The target is a DUF86 domain-containing protein from Microbacteriaceae. The site is a largely helical surface that mixes hydrophobic and charged side chains.

Target sequence: MISSPDRAERWLADLDAALTASAELVSRGREAFDGDPALPLAFEALANRVGDLSKRLVAYDGQRFHEVEFSLAAKNRDFVVHHYDRLDRETLWQTVTRSFPLLHSLVQRHRVAP

The binder is a nanobody, starting from: QVQLVESGGGLVQAGGSLRLSCAASGRISGIFLMGWFRQAPGKEREFVAVVFWGNGMTDYAHSVKGRFTISRDNAKNTVYLQMNSLKPEDTAVYYCAVSRVWSFRGSDTYWGQGTQVTVSS

The predicted pose of the binder on its target:
């Protein structure tokens, strides 16, 4: 019998997809990021989506999703969107190159051992 | 390189209070997060509280919410953990941590040596 994925598993899959998309854009390199104004905007949109999905997971099951990185991703929205000059390029770049891979590893662990 | 100096640990009876301090020095520019973790014997190190250095936003582990308060003194590059209504299960070594990224995992995180908190019944 095949059952539908529960809500947490759907949000984990969406979060994996968003983080995968971010990693692909990161692979284009810092020079592409500096030279293509679409990339910072895409990363901002991905960071907002990652934050929203992380917030949903914590609200749904805070005991299961207890790692602080989910809560940090949820709060990142206030740092990324509202506190940047136009786009704080260095903070955004560090978020997507340093922080997102760590969150991605946690997401993948939760998908393997729900 | 960041140096972290914790203080304020000790022995206290259940229901009591303690205030931990952690002063950061060295190359402190670019710190995003400063926080507290704890490790009881035989257990994994667990998150306690965090403050976002830029705007002062905070977050807490569920087990300490309402009892512990993290605060900061920007002039001293110091974070405090006020621990009220202490319980024996709060007994642990408390570690201060700073991070230059939005995680306390990996090589962008710096840890203090820890301060012992013991809560007796």
């Amino acid at each position: 019998m095949i059952s539908s994925p529960d809500r947490a598993e759907r949000w984990l899959a969406d979060l994996d997809a968003a983080l995968t998309a971010s990693a692909e854009l990161v692979s284009r390199g810092r020079e592409a990021f500096d030279g293509d104004p679409a990339l910072p905007l895409a990363f901002e949109a991905l960071a907002n989506r990652v934050g929203d999905l992380s917030k949903r997971l914590v609200a749904y099951d805070g005991q299961r999703f207890h790692e602080v990185e989910f809560s940090l991703a949820a709060k990142n929205r206030d740092f990324v969107v509202h506190h940047y000059d136009r786009l704080d390029r260095e903070t955004l770049w560090q978020t997507v190159t340093r922080s997102f891979p760590l969150l991605h590893s946690l997401v993948q662990r939760h998908r393997v051992a729900p | 390189q960041v140096q972290l100096v914790e203080s304020g640990g000790g022995l206290v009876q259940a229901g009591g209070s303690l205030r931990l301090s952690c002063a950061a020095s060295g190359r402190i520019s670019g710190i995003f997060l400063m926080g507290w973790f704890r490790q009881a014997p035989g257990k994994e190190r667990e998150f306690v509280a965090v403050v976002f250095w830029g705007n002062g936003m905070t977050d807490y582990a569920h087990s300490v919410k309402g009892r512990f308060t993290i605060s900061r003194d920007n002039a001293k590059n110091t974070v405090y953990l006020q621990m009220n209504s202490l319980k024996p299960e709060d007994t642990a070594v408390y570690y201060c941590a700073v991070s230059r990224v939005w995680s306390f995992r990996g090589s962008d995180t710096y840890w203090g040596q820890g301060t012992q908190v013991t809560v007796s019944s």

Residues are numbered sequentially along each chain, not by an antibody scheme, and all mutations are in the binder. Every structure and binding effect here is a computed prediction, not a laboratory measurement.

## Design 1

Q: If G30S/W102F were made, would predicted binding suffer?

A: No, it would improve, and this becomes the current lead. In CDR3, Phe102 keeps tryptophan's packing on target Asn76 and Phe79 and its backbone hydrogen bond to Ser99, but gives up Leu72 and Thr95. A smaller ring apparently suffices. Position 30 in CDR1 makes no steady contact either way, and neither mutation can be credited alone.

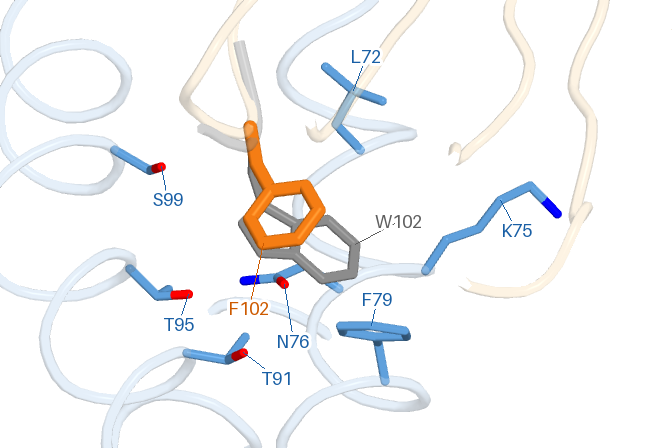
W102F near target Asn76, Phe79 and Ser99, with the old side chain gray, the new one orange and target residues blue. Each close-up shows one of several predicted models, with close polar atoms joined by dashes; the text goes by what most predictions agree on, which may be fewer bonds.

## Design 2

Q: Which direction does predicted binding move with S103K/F104K/R105H?

A: Sharply downward, and the binder cannot be placed reliably. In the current lead, all three CDR3 residues hold target Glu69: Ser103 by a hydrogen bond, Phe104 through its backbone and Arg105 by a salt bridge. The added lysines apparently cannot replace that arrangement.

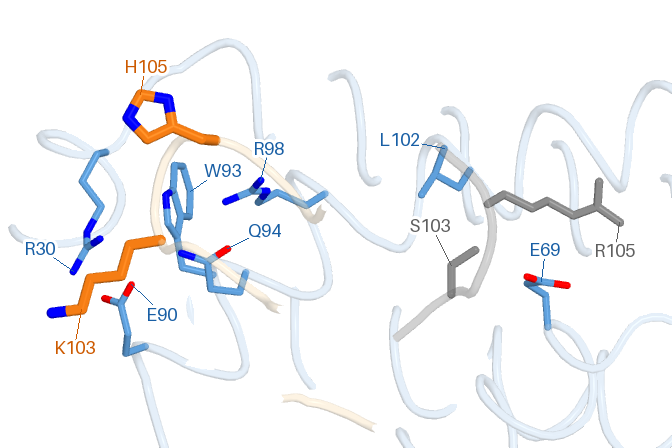
R105H and S103K laid onto the earlier design's pose, near target Glu69, Arg98 and Leu102.

## Design 3

Q: Is S103W predicted to bind better than, worse than or the same as the current lead?

A: Far worse, with no dependable pose. Binder Ser103 sits against target Glu69 and Leu102, where a bulky indole probably has no room.

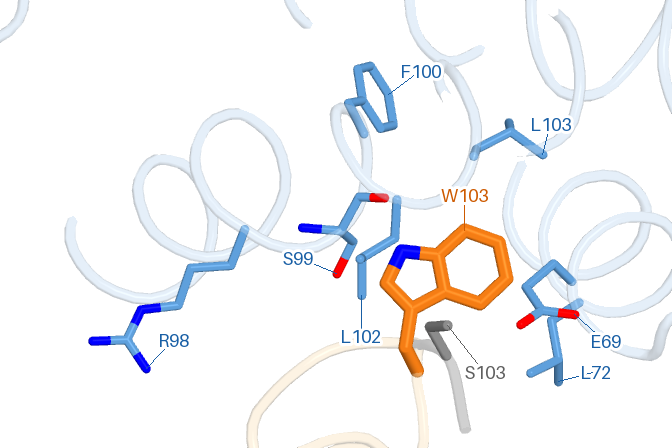
S103W near target Glu69, Leu72 and Leu102.

## Design 4

Q: What happens to modelled binding with L33Y/F102V/S103A?

A: It gets much weaker, and the pose is uncertain. Tyrosine enlarges the CDR1 residue resting on target Leu72, valine removes the ring against Phe79, and alanine lacks the hydroxyl that bonds to Glu69. Any of these could be responsible.

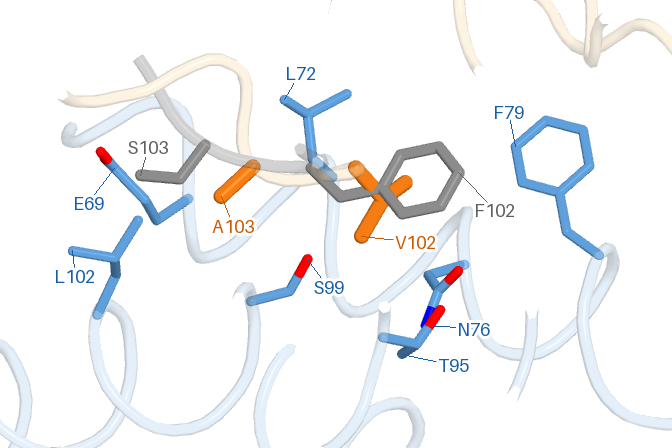
F102V and S103A near target Glu69, Asn76 and Phe79.

## Design 5

Q: Is F104M predicted to be affinity-enhancing, affinity-reducing or neutral?

A: Affinity-reducing. Binder Met104 keeps the backbone hydrogen bond to target Glu69 and adds packing on Val68, while binder Arg105 gains a backbone bond to Glu69. These contacts do not explain the decline; perhaps the stiffer phenylalanine helps shape the loop.

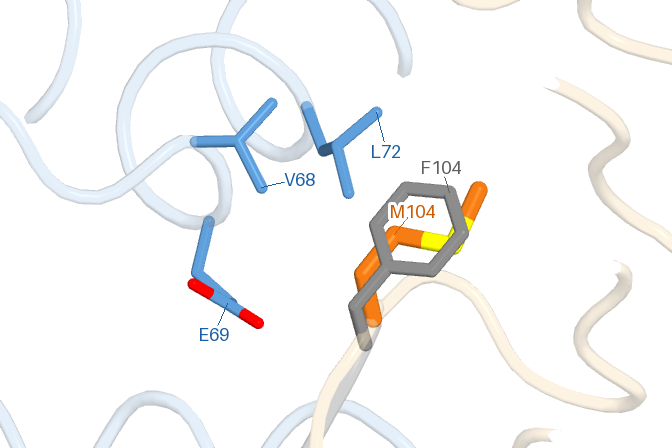
F104M near target Val68, Glu69 and Leu72.

## Design 6

Q: Would S103H be a help, a hindrance or neither for predicted binding?

A: A major hindrance, leaving no reliable pose. Histidine can form hydrogen bonds, as serine does with target Glu69, so this result and S103W together suggest that size is the obstacle.

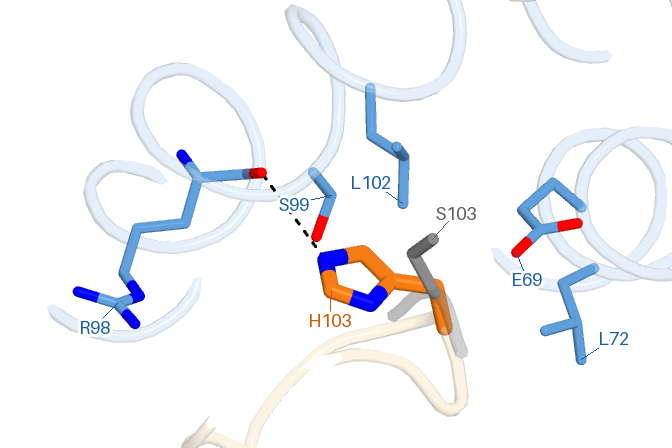
S103H near target Glu69, Arg98 and Leu102.

## Design 7

Q: Would modelled binding suffer under T58D/F102G/D108E?

A: Yes, badly, and no clear pose emerges. Glycine removes the ring that meets target Asn76 and Phe79, and glutamate lengthens the CDR3 side chain paired with Arg98. In CDR2, aspartate replaces a threonine that only grazes target Lys75. The lost ring is a plausible but unproven cause.

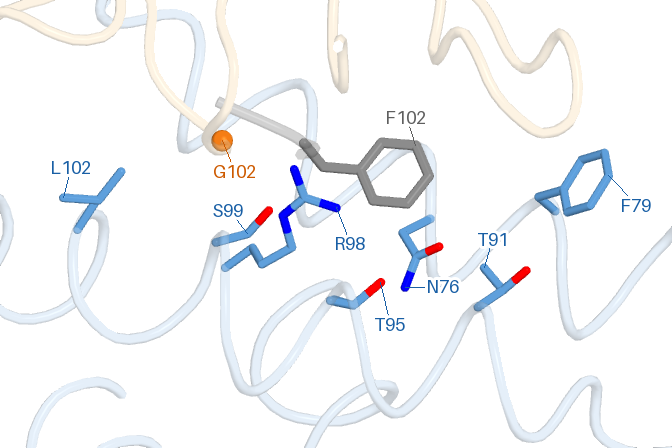
F102G near target Asn76, Phe79 and Ser99.

## Design 8

Q: Which way does F32L/D59S/R105H move computed binding?

A: Steeply downward, with the binder's placement unresolved. In the current lead, Phe32 in CDR1 rests on target Gln94, Asp59 in CDR2 meets Ser71 and Lys75, and Arg105 pairs with Glu69. Losing two charges that complement the target may be what hurts.

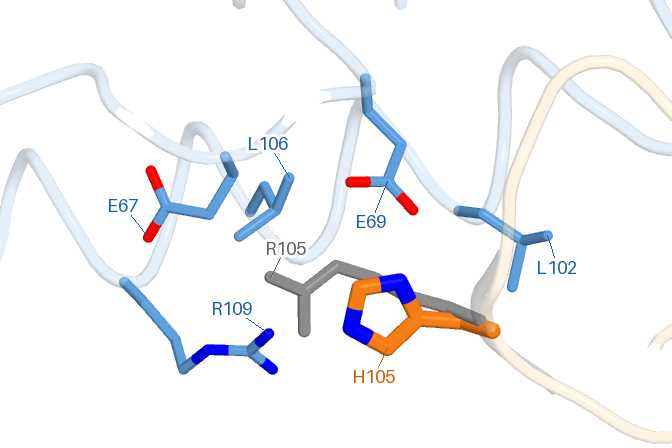
R105H near target Glu69, Leu102 and Arg109.

## Design 9

Q: How does L33I/V50M/F52N compare with the current lead in predicted binding?

A: It is far worse and has no trustworthy pose. All three positions surround target Leu72: binder Leu33 and Phe52 lie against it, and Val50 brushes it. Reshaping them together probably spoils a hydrophobic fit.

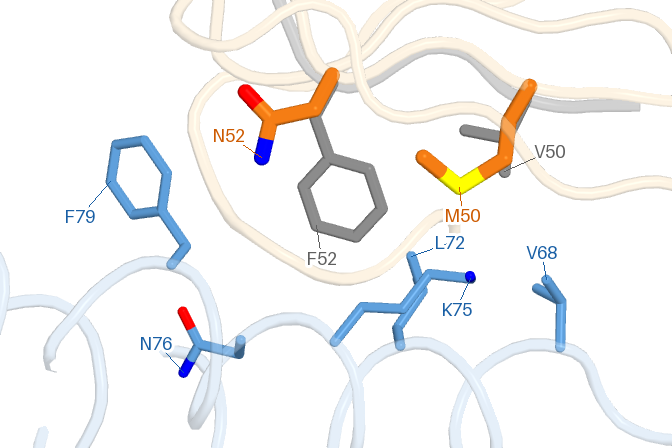
F52N and V50M near target Val68, Leu72 and Lys75.

## Design 10

Q: What happens to predicted binding if we go with R100N/V101I/S107E?

A: It improves, and these CDR3 mutations join the current lead. Ile101 lies against target Arg98 as valine did, and Asn100 lightly touches Gln94 where arginine had no steady contact. Position 107 stays out of contact, and binder Ser103 loses its packing on Glu69 but keeps the hydrogen bond. A more negative loop may suit target Arg98, though no mutation is tested alone.

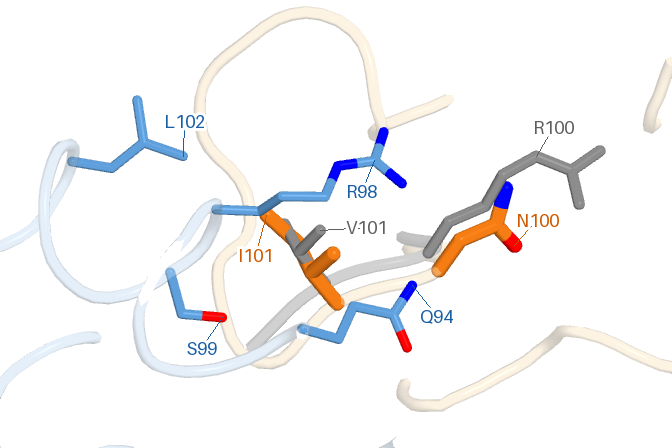
V101I and R100N near target Gln94 and Arg98.

## Design 11

Q: How would you classify D59K's predicted effect on affinity?

A: Strongly affinity-reducing, with no settled pose. Binder Asp59 hydrogen-bonds to target Ser71 and lies against Lys75. Reversing its charge puts two lysines together, which likely repel.

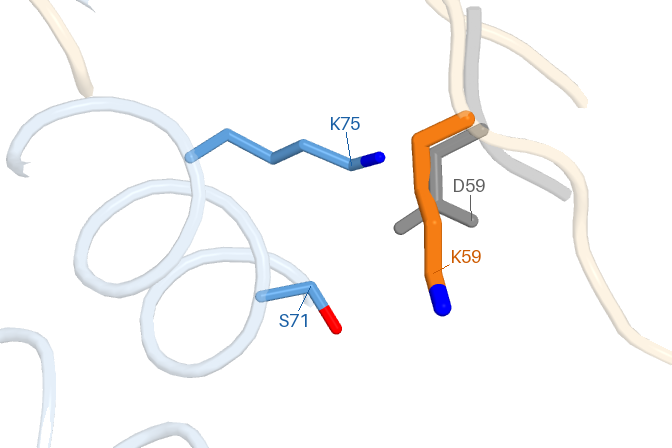
D59K near target Ser71 and Lys75.

## Design 12

Q: What is the predicted verdict on F52N: help, hindrance or neither?

A: A hindrance. The CDR2 ring spans target Leu72, Lys75 and Phe79, whereas asparagine touches and hydrogen-bonds to Asn76 instead. Binder Phe32, Val50 and Ser103 pick up packing elsewhere, but these gains apparently cannot replace the broad nonpolar contact.

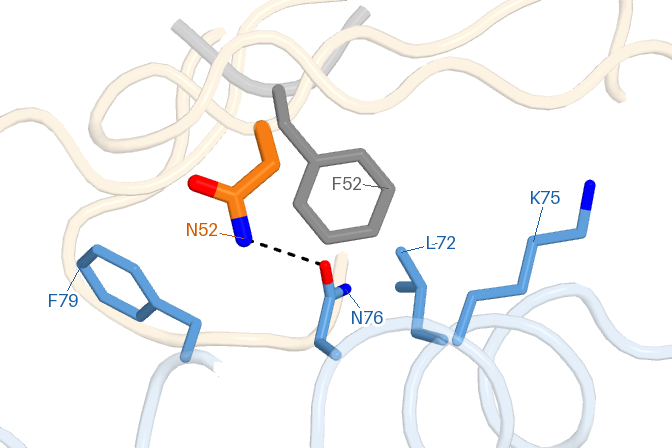
F52N near target Leu72, Lys75, Asn76 and Phe79.

## Design 13

Q: If F52R/I101L/D108T were made, would computed binding suffer?

A: Yes, severely, and the pose becomes unreliable. Arginine brings a positive charge beside target Lys75, leucine reshapes the contact with Arg98, and threonine cannot form aspartate's salt bridge to Arg98. Both charge changes look unfavorable, but their effects cannot be separated.

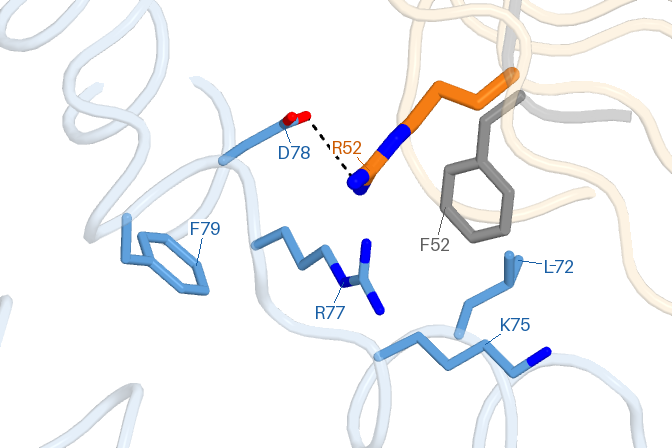
F52R near target Leu72, Lys75 and Phe79.

## Design 14

Q: Which direction does modelled binding take with F52L/N100P/D108S?

A: Far downward. Binder Leu52 only skims target Leu72 and Lys75 and loses Phe79. Pro100 and Ser108 merely brush target Arg98, whose salt bridge is gone. Binder Arg105 gains a backbone bond to Glu69, seemingly too little to offset two weakened patches.

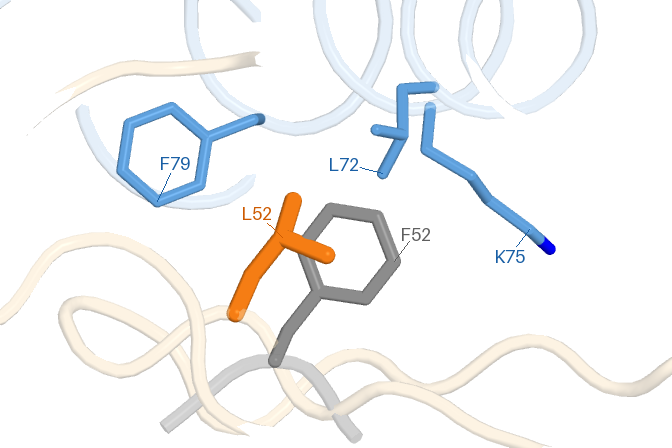
F52L near target Leu72, Lys75 and Phe79.

## Design 15

Q: Is predicted binding better, worse or the same with N55D?

A: About the same, so the current lead keeps Asn55. This CDR2 residue rests on target Phe79, while aspartate makes no steady contact, suggesting that the contact contributes little.

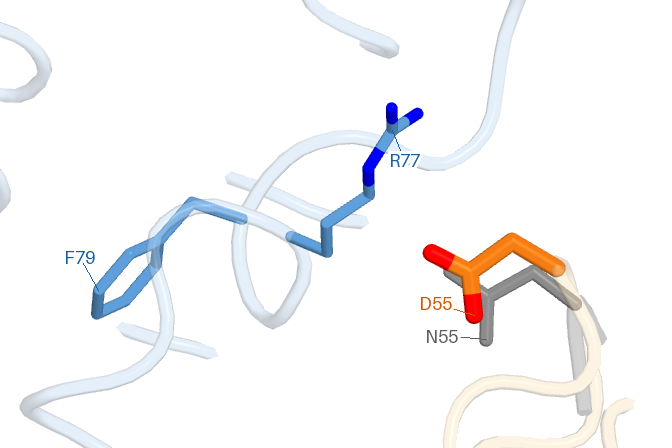
N55D near target Arg77 and Phe79.

## Design 16

Q: What does R105Y do to predicted binding?

A: It weakens it greatly. Binder Tyr105 still lies against target Glu69, bonds to it through the backbone and reaches Leu106, but the salt bridge and Leu102 contact disappear. The ion pair seems well worth arginine's closeness to positively charged target Arg109.

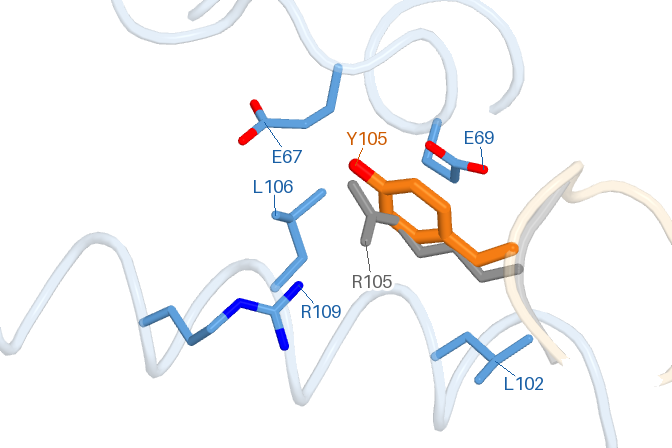
R105Y near target Glu69, Leu102, Leu106 and Arg109.

## Design 17

Q: Does the model class I101T/F102I/S103G as affinity-enhancing, affinity-reducing or neutral?

A: Strongly affinity-reducing, without a credible pose. Threonine offers less nonpolar surface to target Arg98, isoleucine replaces the flat ring against Phe79, and glycine removes the hydroxyl bonded to Glu69. The loss may be cumulative.

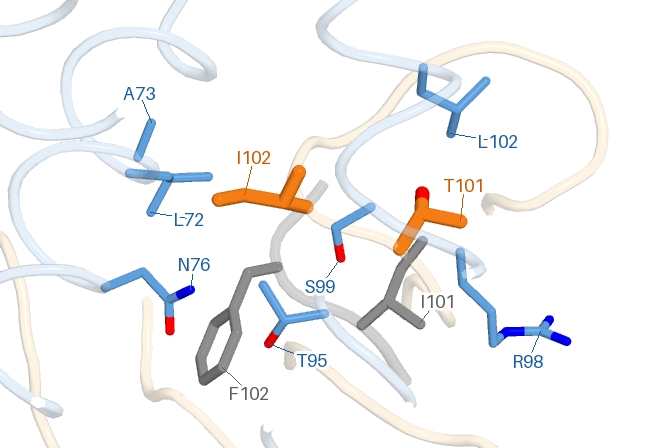
F102I and I101T near target Asn76, Arg98 and Ser99.

## Design 18

Q: Is F32K expected to help binding, hinder it or do neither?

A: It helps, and becomes the current lead. In CDR1, phenylalanine now only grazes target Gln94, and lysine lightly touches both Thr91 and Gln94. Binder Asp59 also loses its hydrogen bond to Ser71. The contacts do not explain the gain, though lysine may suit this polar edge better.

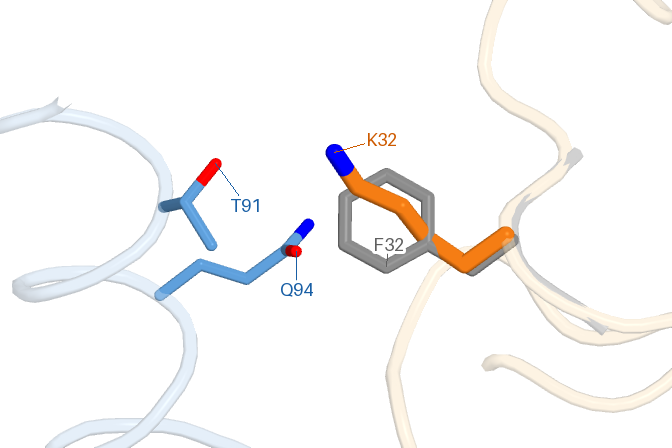
F32K near target Thr91 and Gln94.

## What this target wants

The best design carries G30S/F32K/R100N/V101I/W102F/S107E and is predicted to bind far better than the start.

Final sequence: QVQLVESGGGLVQAGGSLRLSCAASGRISSIKLMGWFRQAPGKEREFVAVVFWGNGMTDYAHSVKGRFTISRDNAKNTVYLQMNSLKPEDTAVYYCAVSNIFSFRGEDTYWGQGTQVTVSS

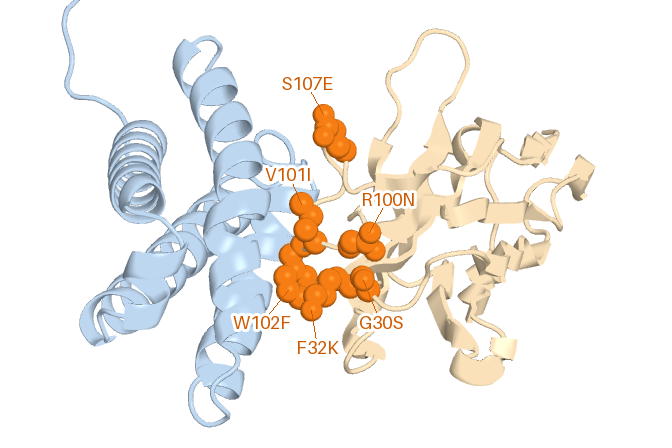
The final complex, with the target pale blue, the binder pale orange and side chains that differ from the start as orange spheres.

The predictions favor a CDR3 that grips target Glu69 with a small hydroxyl at 103, the backbone of Phe104 and a positive arginine at 105. They also favor aspartates at binder positions 59 and 108, forming salt bridges with target Lys75 and Arg98, although 108 was never changed alone.

For packing, they favor an aromatic ring at binder position 52 across target Leu72, Lys75 and Phe79, and probably another at 102 against Phe79. Binder Leu33, Phe47 and Ile101 add nonpolar contact with target Leu72, Val68 and Arg98, respectively. The peripheral binder positions 32 and 55 accept charged side chains.

The modelled results argue against bulk at binder position 103, a positive charge at 59, methionine at 104, and giving up the ring at 52 or the charge at 105.